# Reshaping a minibinder for a DUF4315 family protein

The surface this binder covers is largely helical, with oily side chains flanked by charged ones. It belongs to the target, a DUF4315 family protein from Bacillota, and the sequence shown may be a single domain.

Target sequence: MGAKLERLGAELAKARKKKAEWDSRVKDLERRYREEENSEIHEMVHAANLTPDQLSELLKMFAEDSAPKPETIQSVKEEETTHEN

Starting binder, 87 residues: SFSEKEFFLLLIKFIRKKLRRLDVMYGDYLTPEERREYLEIVREVDRLAELQEREPEISDELFGAVISAARRAQSLYSRVARRAAAQ

Co-folded model of the target and the binder:
Amino acid sequence: MGAKLERLGAELAKARKKKAEWDSRVKDLERRYREEENSEIHEMVHAANLTPDQLSELLKMFAEDSAPKPETIQSVKEEETTHEN
Amino acid sequence: SFSEKEFFLLLIKFIRKKLRRLDVMYGDYLTPEERREYLEIVREVDRLAELQEREPEISDELFGAVISAARRAQSLYSRVARRAAAQ
């Protein structure tokens, strides 16, 4: 006499699995969005011939809270110092 | 070399990217007041972009304004991101 309860339990488990799959996809999309944005920032700064003062000001203005290190900005700075016209 | 105008435009691009990231990542966490502040910053950045088009050089006043807009955008982003992380 618990057939309806068992069906509802199975449907609930199925729905929770689906939600977990979507939650995982959202996390992956968020990570990919951040990575692509960082890549775009790297390319923009790489194309620029910033003075040390300009680079310092840029880094100051856009530092993340407790967020990712500014390694993308550091990379561009290191590459700029080795780039010669 | 990288002109002051080119650097000013780069700052505009970075502010817009920060604002867009805020909206994409944390838009659902913005209070109505924070949404209004967001829109005010967007309008100020648009105004600054228009002004630089008419200027042969970027004045100290204009640089001060874009730096102020950048600080406002970063401050808003940090507050909302911190609150979202505390959920």
């Amino acid at each position: 006499m618990g057939a309806k309860l068992e069906r509802l339990g199975a449907e609930l488990a199925k729905a929770r699995k689906k939600k977990a799959e979507w939650d995982s996809r959202v996390k992956d999309l968020e990570r990919r969005y951040r990575e692509e944005e960082n890549s775009e920032i790297h390319e923009m700064v790489h194309a620029a011939n910033l003075t040390p003062d300009q680079l310092s000001e840029l880094l100051k203005m856009f530092a993340e809270d407790s967020a990712p290190k500014p390694e993308t900005i550091q990379s561009v700075k290191e590459e700029e110092t080795t780039h010669e016209n | 070399s990288f002109s002051e105008k080119e650097f000013f435009l780069l700052l505009i691009k970075f502010i817009r990217k920060k604002l867009r990231r805020l909206d994409v990542m944390y838009g659902d966490y913005l209070t109505p007041e924070e949404r209004r502040e967001y829109l005010e910053i967007v309008r100020e950045v648009d105004r600054l972009a228009e002004l630089q088009e008419r200027e042969p050089e970027i004045s100290d006043e204009l640089f001060g304004a874009v730096i102020s807009a950048a600080r406002r955008a970063q401050s808003l982003y940090s507050r909302v991101a911190r609150r979202a992380a505390a959920q």

The binder's first helix runs across the target's hydrophobic Ile41, Met44, Val45, Leu50, Leu58, Met61 and Phe62 and on toward Glu30, Tyr33 and Arg34. Its third helix meets target Met61 and Glu64. All structures and outcomes here are computational predictions, and no effect on binding has been tested experimentally.

Each round makes one or more swaps in the incumbent, the best design so far, and is judged against it.

## Round 1

Binder Ser78, on the third helix, has no steady contact with the target. What does S78Y do?

The swap is predicted to be tolerated, with no real change, and the starting design stays. The tyrosine finds no steady partner either, while binder Ala70 loses touch with target Met61.

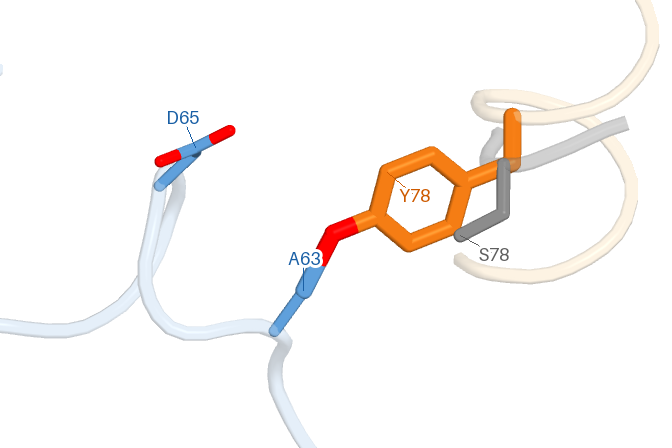
S78Y is shown near target Ala63 and Asp65, with the old side chain gray, the new one orange and target residues blue. The close-ups each come from a single predicted structure, whose polar contacts are dashed; some don't hold up in repeat predictions, and the text doesn't count them.

## Round 2

On the first helix, binder Met25 lies against target Glu30 and Arg34. How does M25F fare?

It is predicted to be advantageous and is carried forward. Phe25 keeps those neighbors and adds target Tyr33. A flat, rigid ring probably fits the tyrosine and the carbon stems of the charged residues better than flexible methionine does.

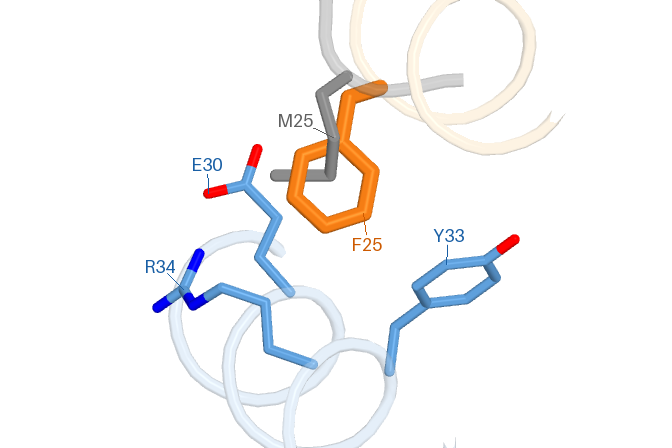
M25F is shown with target Glu30, Tyr33 and Arg34.

## Round 3

In the binder's third helix, Arg71 has no steady partner and Ser78 only grazes target Glu64. What follows from R71Y/S78N?

The pair is predicted to be advantageous and joins the incumbent. Tyr71 rests on target Met61, Asn78 meets Asp65, and binder Gln74 now reaches Phe62. The third helix seems to engage more fully, though neither swap can be credited alone.

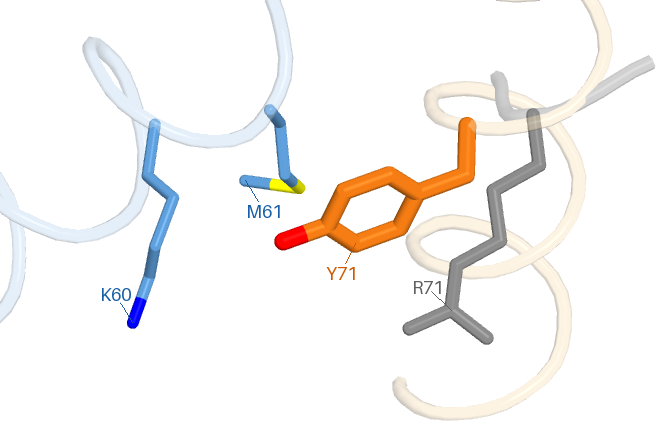
R71Y is shown with target Lys60 and Met61.

## Round 4

Binder Arg21 forms salt bridges with target Glu37 and Glu64 and lies against Tyr33 and the like-charged Arg34. Binder Phe25 covers Glu30, Tyr33 and Arg34. What happens with R21K/F25W?

The prediction is severely damaging, and both swaps are dropped. The model cannot place the binder reliably, so there are no new contacts to read. Tryptophan may be too bulky or lysine too short, but this round cannot separate them.

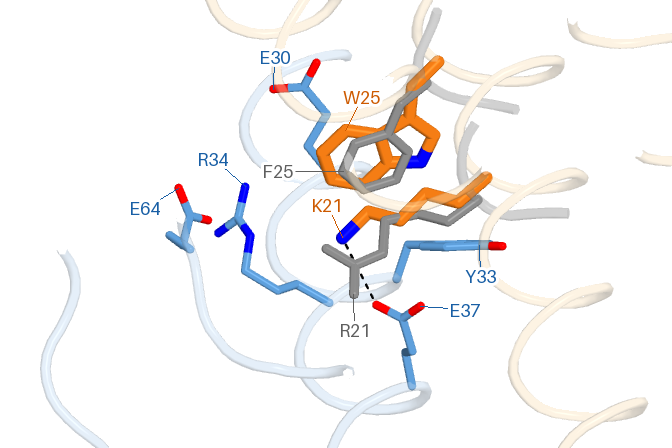
R21K/F25W is shown with target Glu30, Tyr33, Arg34, Glu37 and Glu64.

## Round 5

Binder Arg20 brushes target Tyr33, which Phe25 contacts along with Glu30 and Arg34. Where does R20E/F25L lead?

This combination is predicted to be severely damaging and is discarded. Both new residues keep the old neighbors, and binder Arg21 and Tyr26 gain hydrogen bonds to target Asn38 and Arg34, respectively. However, binder Leu10 leaves target Met44 and Leu50, and binder Lys17 leaves Ile41. Losing the ring or adding negative charge near an acidic surface may loosen the helix.

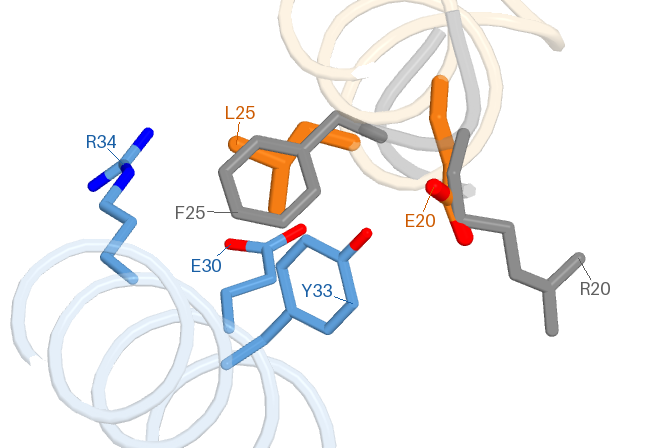
R20E/F25L is shown with target Glu30, Tyr33 and Arg34.

## Round 6

At the center of the interface, binder Leu11 touches target Met61, and binder Phe14 sits among Ile41, Met44, Val45, Leu58 and Phe62. What is the effect of L11I/F14L?

Together the swaps are predicted to be advantageous, and both stay. Ile11 retains Met61, while Leu14 gives up only Val45. Binder Tyr71 gains target Lys60, and Asn78 hydrogen-bonds to the backbone of target Ala63. A slimmer core may let the third helix settle closer, although each swap's share is unknown.

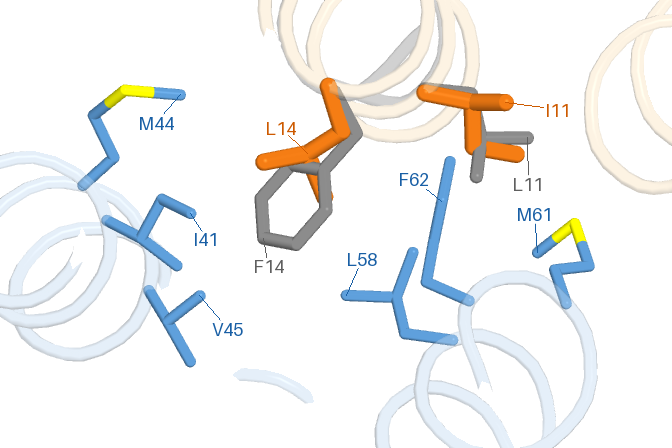
L11I/F14L is shown with target Ile41, Met44, Val45, Leu58, Met61 and Phe62.

## Round 7

Binder Ile67, on the third helix, leans on target Met61. Does I67K change anything?

Predicted to be tolerated but no better, it is not adopted. Lys67 still touches Met61 and adds a salt bridge to target Glu57. Exposed charge pairs often earn little because water competes for both partners, which may apply here.

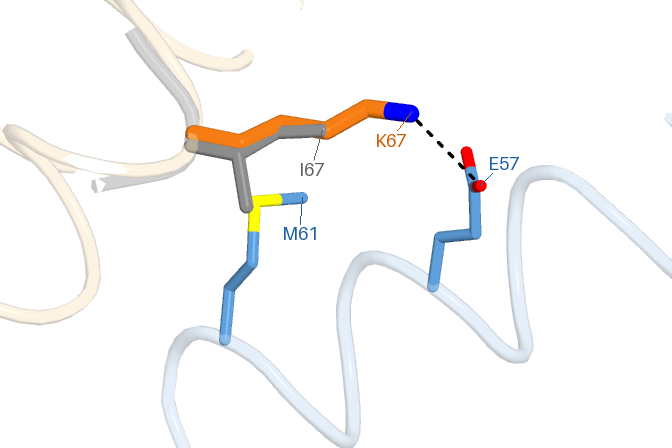
I67K is shown with target Glu57 and Met61.

## Round 8

Binder Glu53 belongs to the second helix and has no lasting target contact. What comes of E53G?

The predicted effect is neutral, so the incumbent stands. Gly53 is equally out of reach. Glycine can weaken a helix, but no such cost is evident in this comparison.

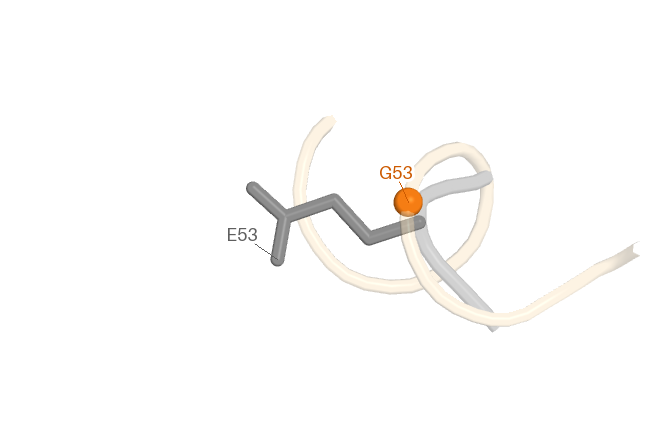
E53G is shown, with no target residue close enough to draw.

## Round 9

Binder Lys13 lies over target Met44, while Ala69, on the third helix, has no regular target partner. How does K13Q/A69L compare?

The two are predicted to be tolerated, without gain, and are left behind. Gln13 maintains the Met44 contact and Leu69 picks up none. Position 13 probably contributes through its carbon stem more than its charge.

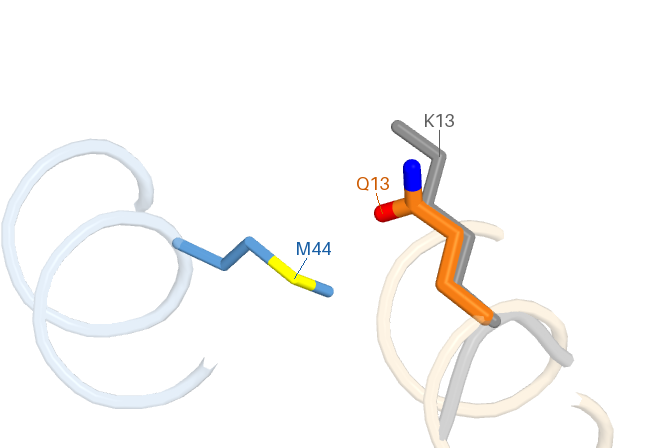
K13Q is shown with target Met44.

## Round 10

Binder Arg21 bridges target Glu37 and Glu64 beside Tyr33 and Arg34, and binder Arg82 pairs with target Asp65. What results from R21K/R82M?

This pair is predicted to be tolerated, leaving the incumbent in place. Lys21 keeps Tyr33 and the Glu37 bridge but loses Glu64, and Met82 has no steady contact. The lost bridges appear dispensable. That casts suspicion on tryptophan in round 4, though the binder has changed since then.

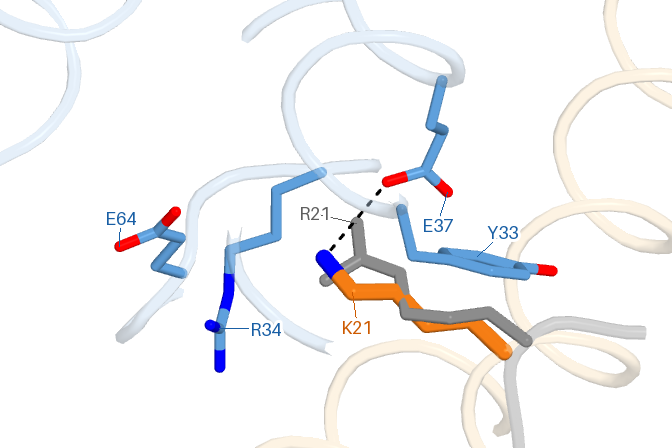
R21K is shown with target Tyr33, Arg34, Glu37 and Glu64.

## Round 11

On the first helix, binder Lys18 makes a salt bridge with target Glu64. What does K18R bring?

The swap is predicted to be neutral and is not retained. Arg18 forms the same bridge, so one long, positive side chain apparently serves as well as the other.

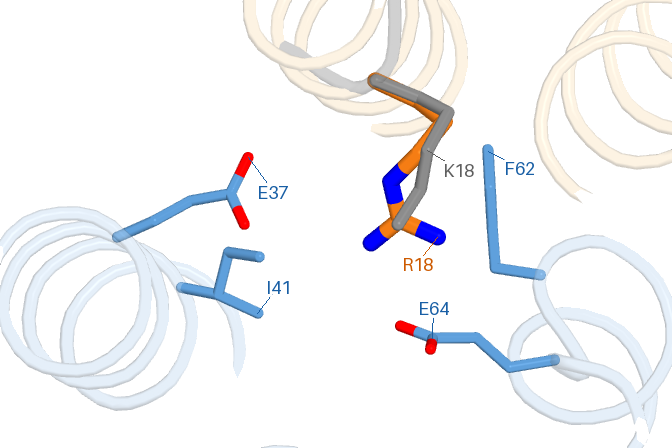
K18R is shown with target Glu37, Ile41, Phe62 and Glu64.

## Round 12

Binder Phe7 nestles against target Leu50, Gln54 and Leu58. Binder Gln74 touches Phe62 and Ala63, and Asn78 meets Asp65 and hydrogen-bonds to the Ala63 backbone. How does F7Y/Q74S/N78S turn out?

Overall it is predicted to be tolerated, and the incumbent remains. Tyr7 preserves the packing and adds hydrogen bonds to target Glu57 and the Gln54 backbone. Ser74 bonds to the target's Met61 backbone, but Ser78 merely skims Glu64, and binder Arg82 loses Asp65. Gains and losses may cancel.

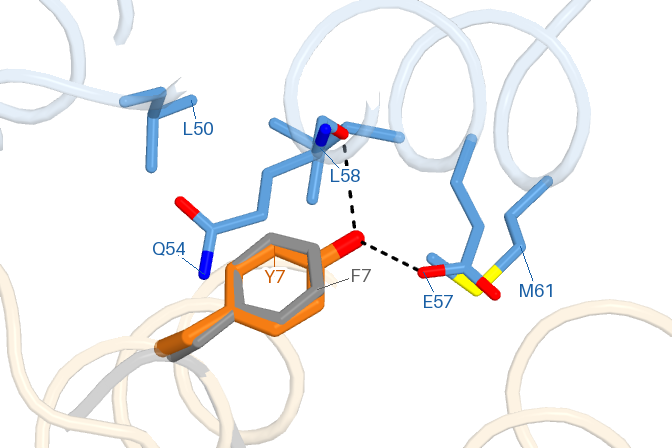
F7Y is shown with target Leu50, Gln54, Glu57, Leu58 and Met61.

## Round 13

Binder Leu14 contacts target Ile41, Met44, Leu58 and Phe62, and binder Ala70 sits against Met61 and Phe62. What does L14F/A70L do?

Severely damaging is the prediction, and neither swap is kept. Phe14 has the same neighbors and Leu70 touches target Met61 and Pro68, but the binder shifts. Its Ile11 loses Met61, Ile15 loses Phe62, and Lys18 loses Glu64. Since earlier designs accommodate Phe14, crowding at position 70 is a plausible cause, alone or together with the ring.

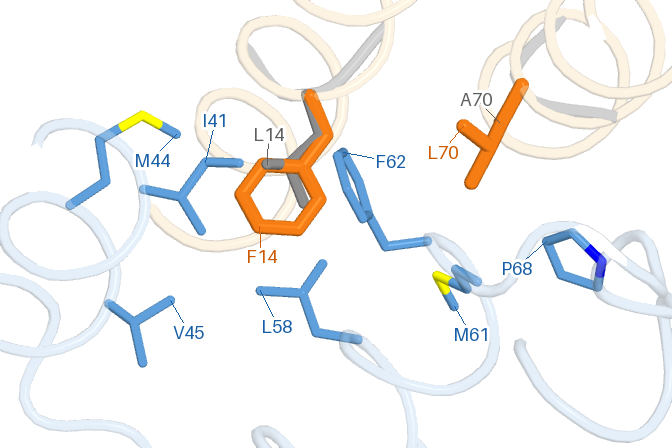
L14F/A70L is shown, with the old binder laid onto the new pose, among target Ile41, Met44, Val45, Leu58, Met61, Phe62 and Pro68.

## Round 14

Binder Ile11 and Ile67 both touch target Met61, while binder Arg21 pairs with Glu37 and Glu64. What follows from I11W/R21M/I67M?

The set is predicted to be severely damaging and is abandoned. Trp11 spreads over target Leu58, Met61 and Phe62, but Met21 only grazes Arg34 and Met67 hardly reaches Met61. Binder Lys18, Tyr71 and Gln74 also lose contacts. The large ring may wedge the partners apart, and the missing charge at position 21 could add to the cost.

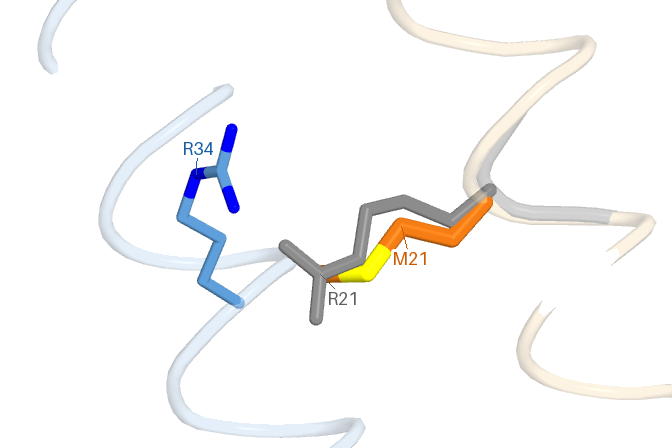
R21M is shown near target Arg34, with the old binder laid onto the new pose.

## Round 15

Early in the binder's first helix, Lys5 and Glu6 have no steady target contacts. Farther along, Lys18 pairs with target Glu64. How does K5R/E6N/K18L fare?

This trio is predicted to be advantageous and becomes the incumbent. Arg5 stays clear, Asn6 brushes target Ala48, and Leu18 trades the salt bridge for packing on Phe62. Binder Leu10 gains target Val45, while Asn78 loses its backbone hydrogen bond. Extra hydrophobic cover on Phe62 is a likely explanation, although K18L is never tested alone.

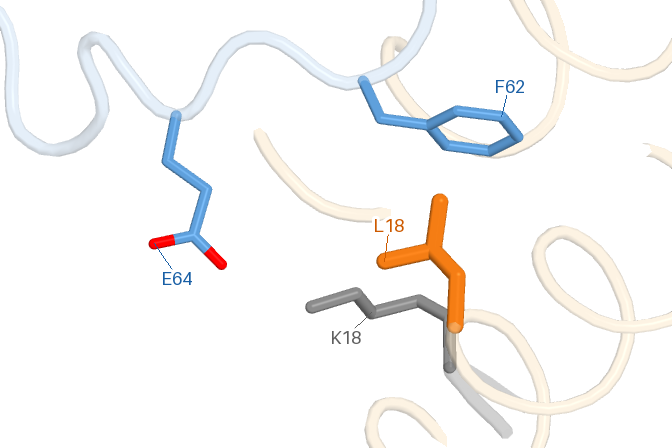
K18L is shown with target Phe62 and Glu64.

## Round 16

Binder Phe25 still rests on target Glu30, Tyr33 and Arg34. What does F25L do by itself?

It is predicted to be plainly damaging, so phenylalanine stays. Leu25 touches the same residues and binder Arg21 gains a hydrogen bond to target Asn38, but binder Leu10 loses Val45. The contacts alone explain little, though a flat ring probably fits better here. This swap may account for part of the loss in round 5.

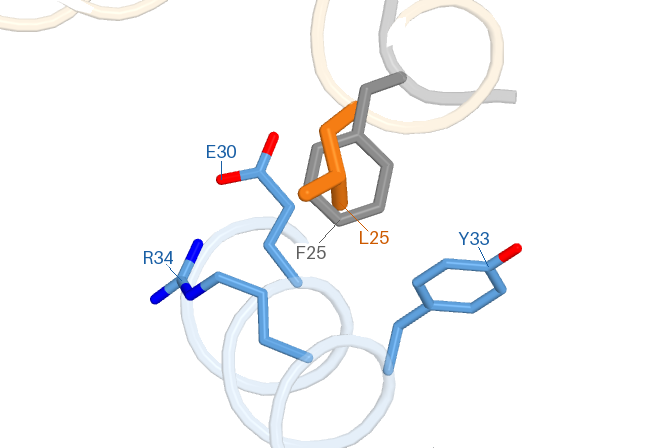
F25L is shown with target Glu30, Tyr33 and Arg34.

## Round 17

Binder Leu10 lies among target Met44, Val45, Leu50 and Leu58. Binder Arg20 skims Tyr33, and Phe25 covers it along with Glu30 and Arg34. What comes of L10M/R20F/F25L?

These swaps are predicted to be severely damaging and are rejected. No trustworthy binding arrangement emerges. F25L carries a predicted cost alone, and the other swaps may deepen it, but their roles cannot be separated.

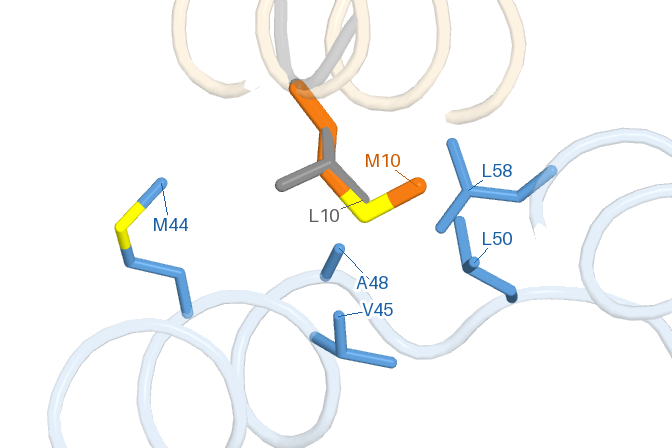
L10M is shown, with the variant laid onto the earlier design's pose, near target Met44, Val45, Ala48, Leu50 and Leu58.

## The resulting design

The best design comes from round 15 and carries K5R/E6N/L11I/F14L/K18L/M25F/R71Y/S78N. It is predicted to be far better than the start, with a confidently modeled interface.

Final binder: SFSERNFFLLIIKLIRKLLRRLDVFYGDYLTPEERREYLEIVREVDRLAELQEREPEISDELFGAVISAAYRAQSLYNRVARRAAAQ

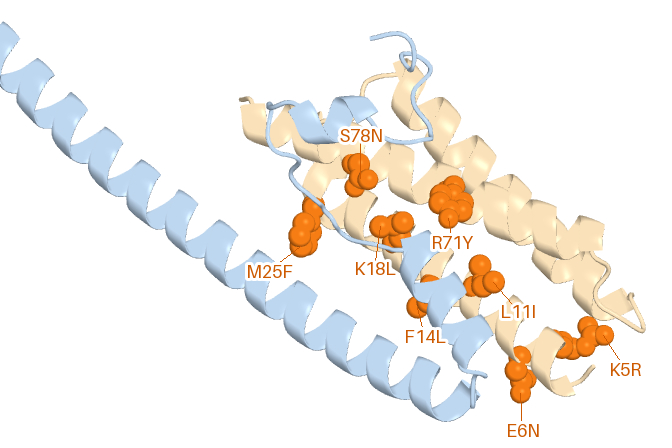
The final complex is shown with the target pale blue, the binder pale orange and side chains that differ from the start as orange spheres.

## What this target wants

The predictions favor a hydrophobic stripe along the binder's first helix. An aromatic ring at position 7 covers target Leu50 and Leu58, and medium-sized aliphatic residues at 10, 11, 14, 15 and 18 cover the patch from Ile41 to Phe62. On the third helix, Ile67, a small Ala70 and Tyr71 surround target Met61.

Toward the far end of the first helix, the models favor phenylalanine at binder position 25 against target Tyr33. They also retain Lys17 opposite target Glu40 and a positive residue at 21 opposite Glu37. The other salt bridges probed appear optional.

The predictions argue against leucine at binder position 25. Tryptophan at 11 or 25, leucine at 70, methionine at 21 and replacements for Arg20 also deserve caution, although each appears only in combination with other swaps.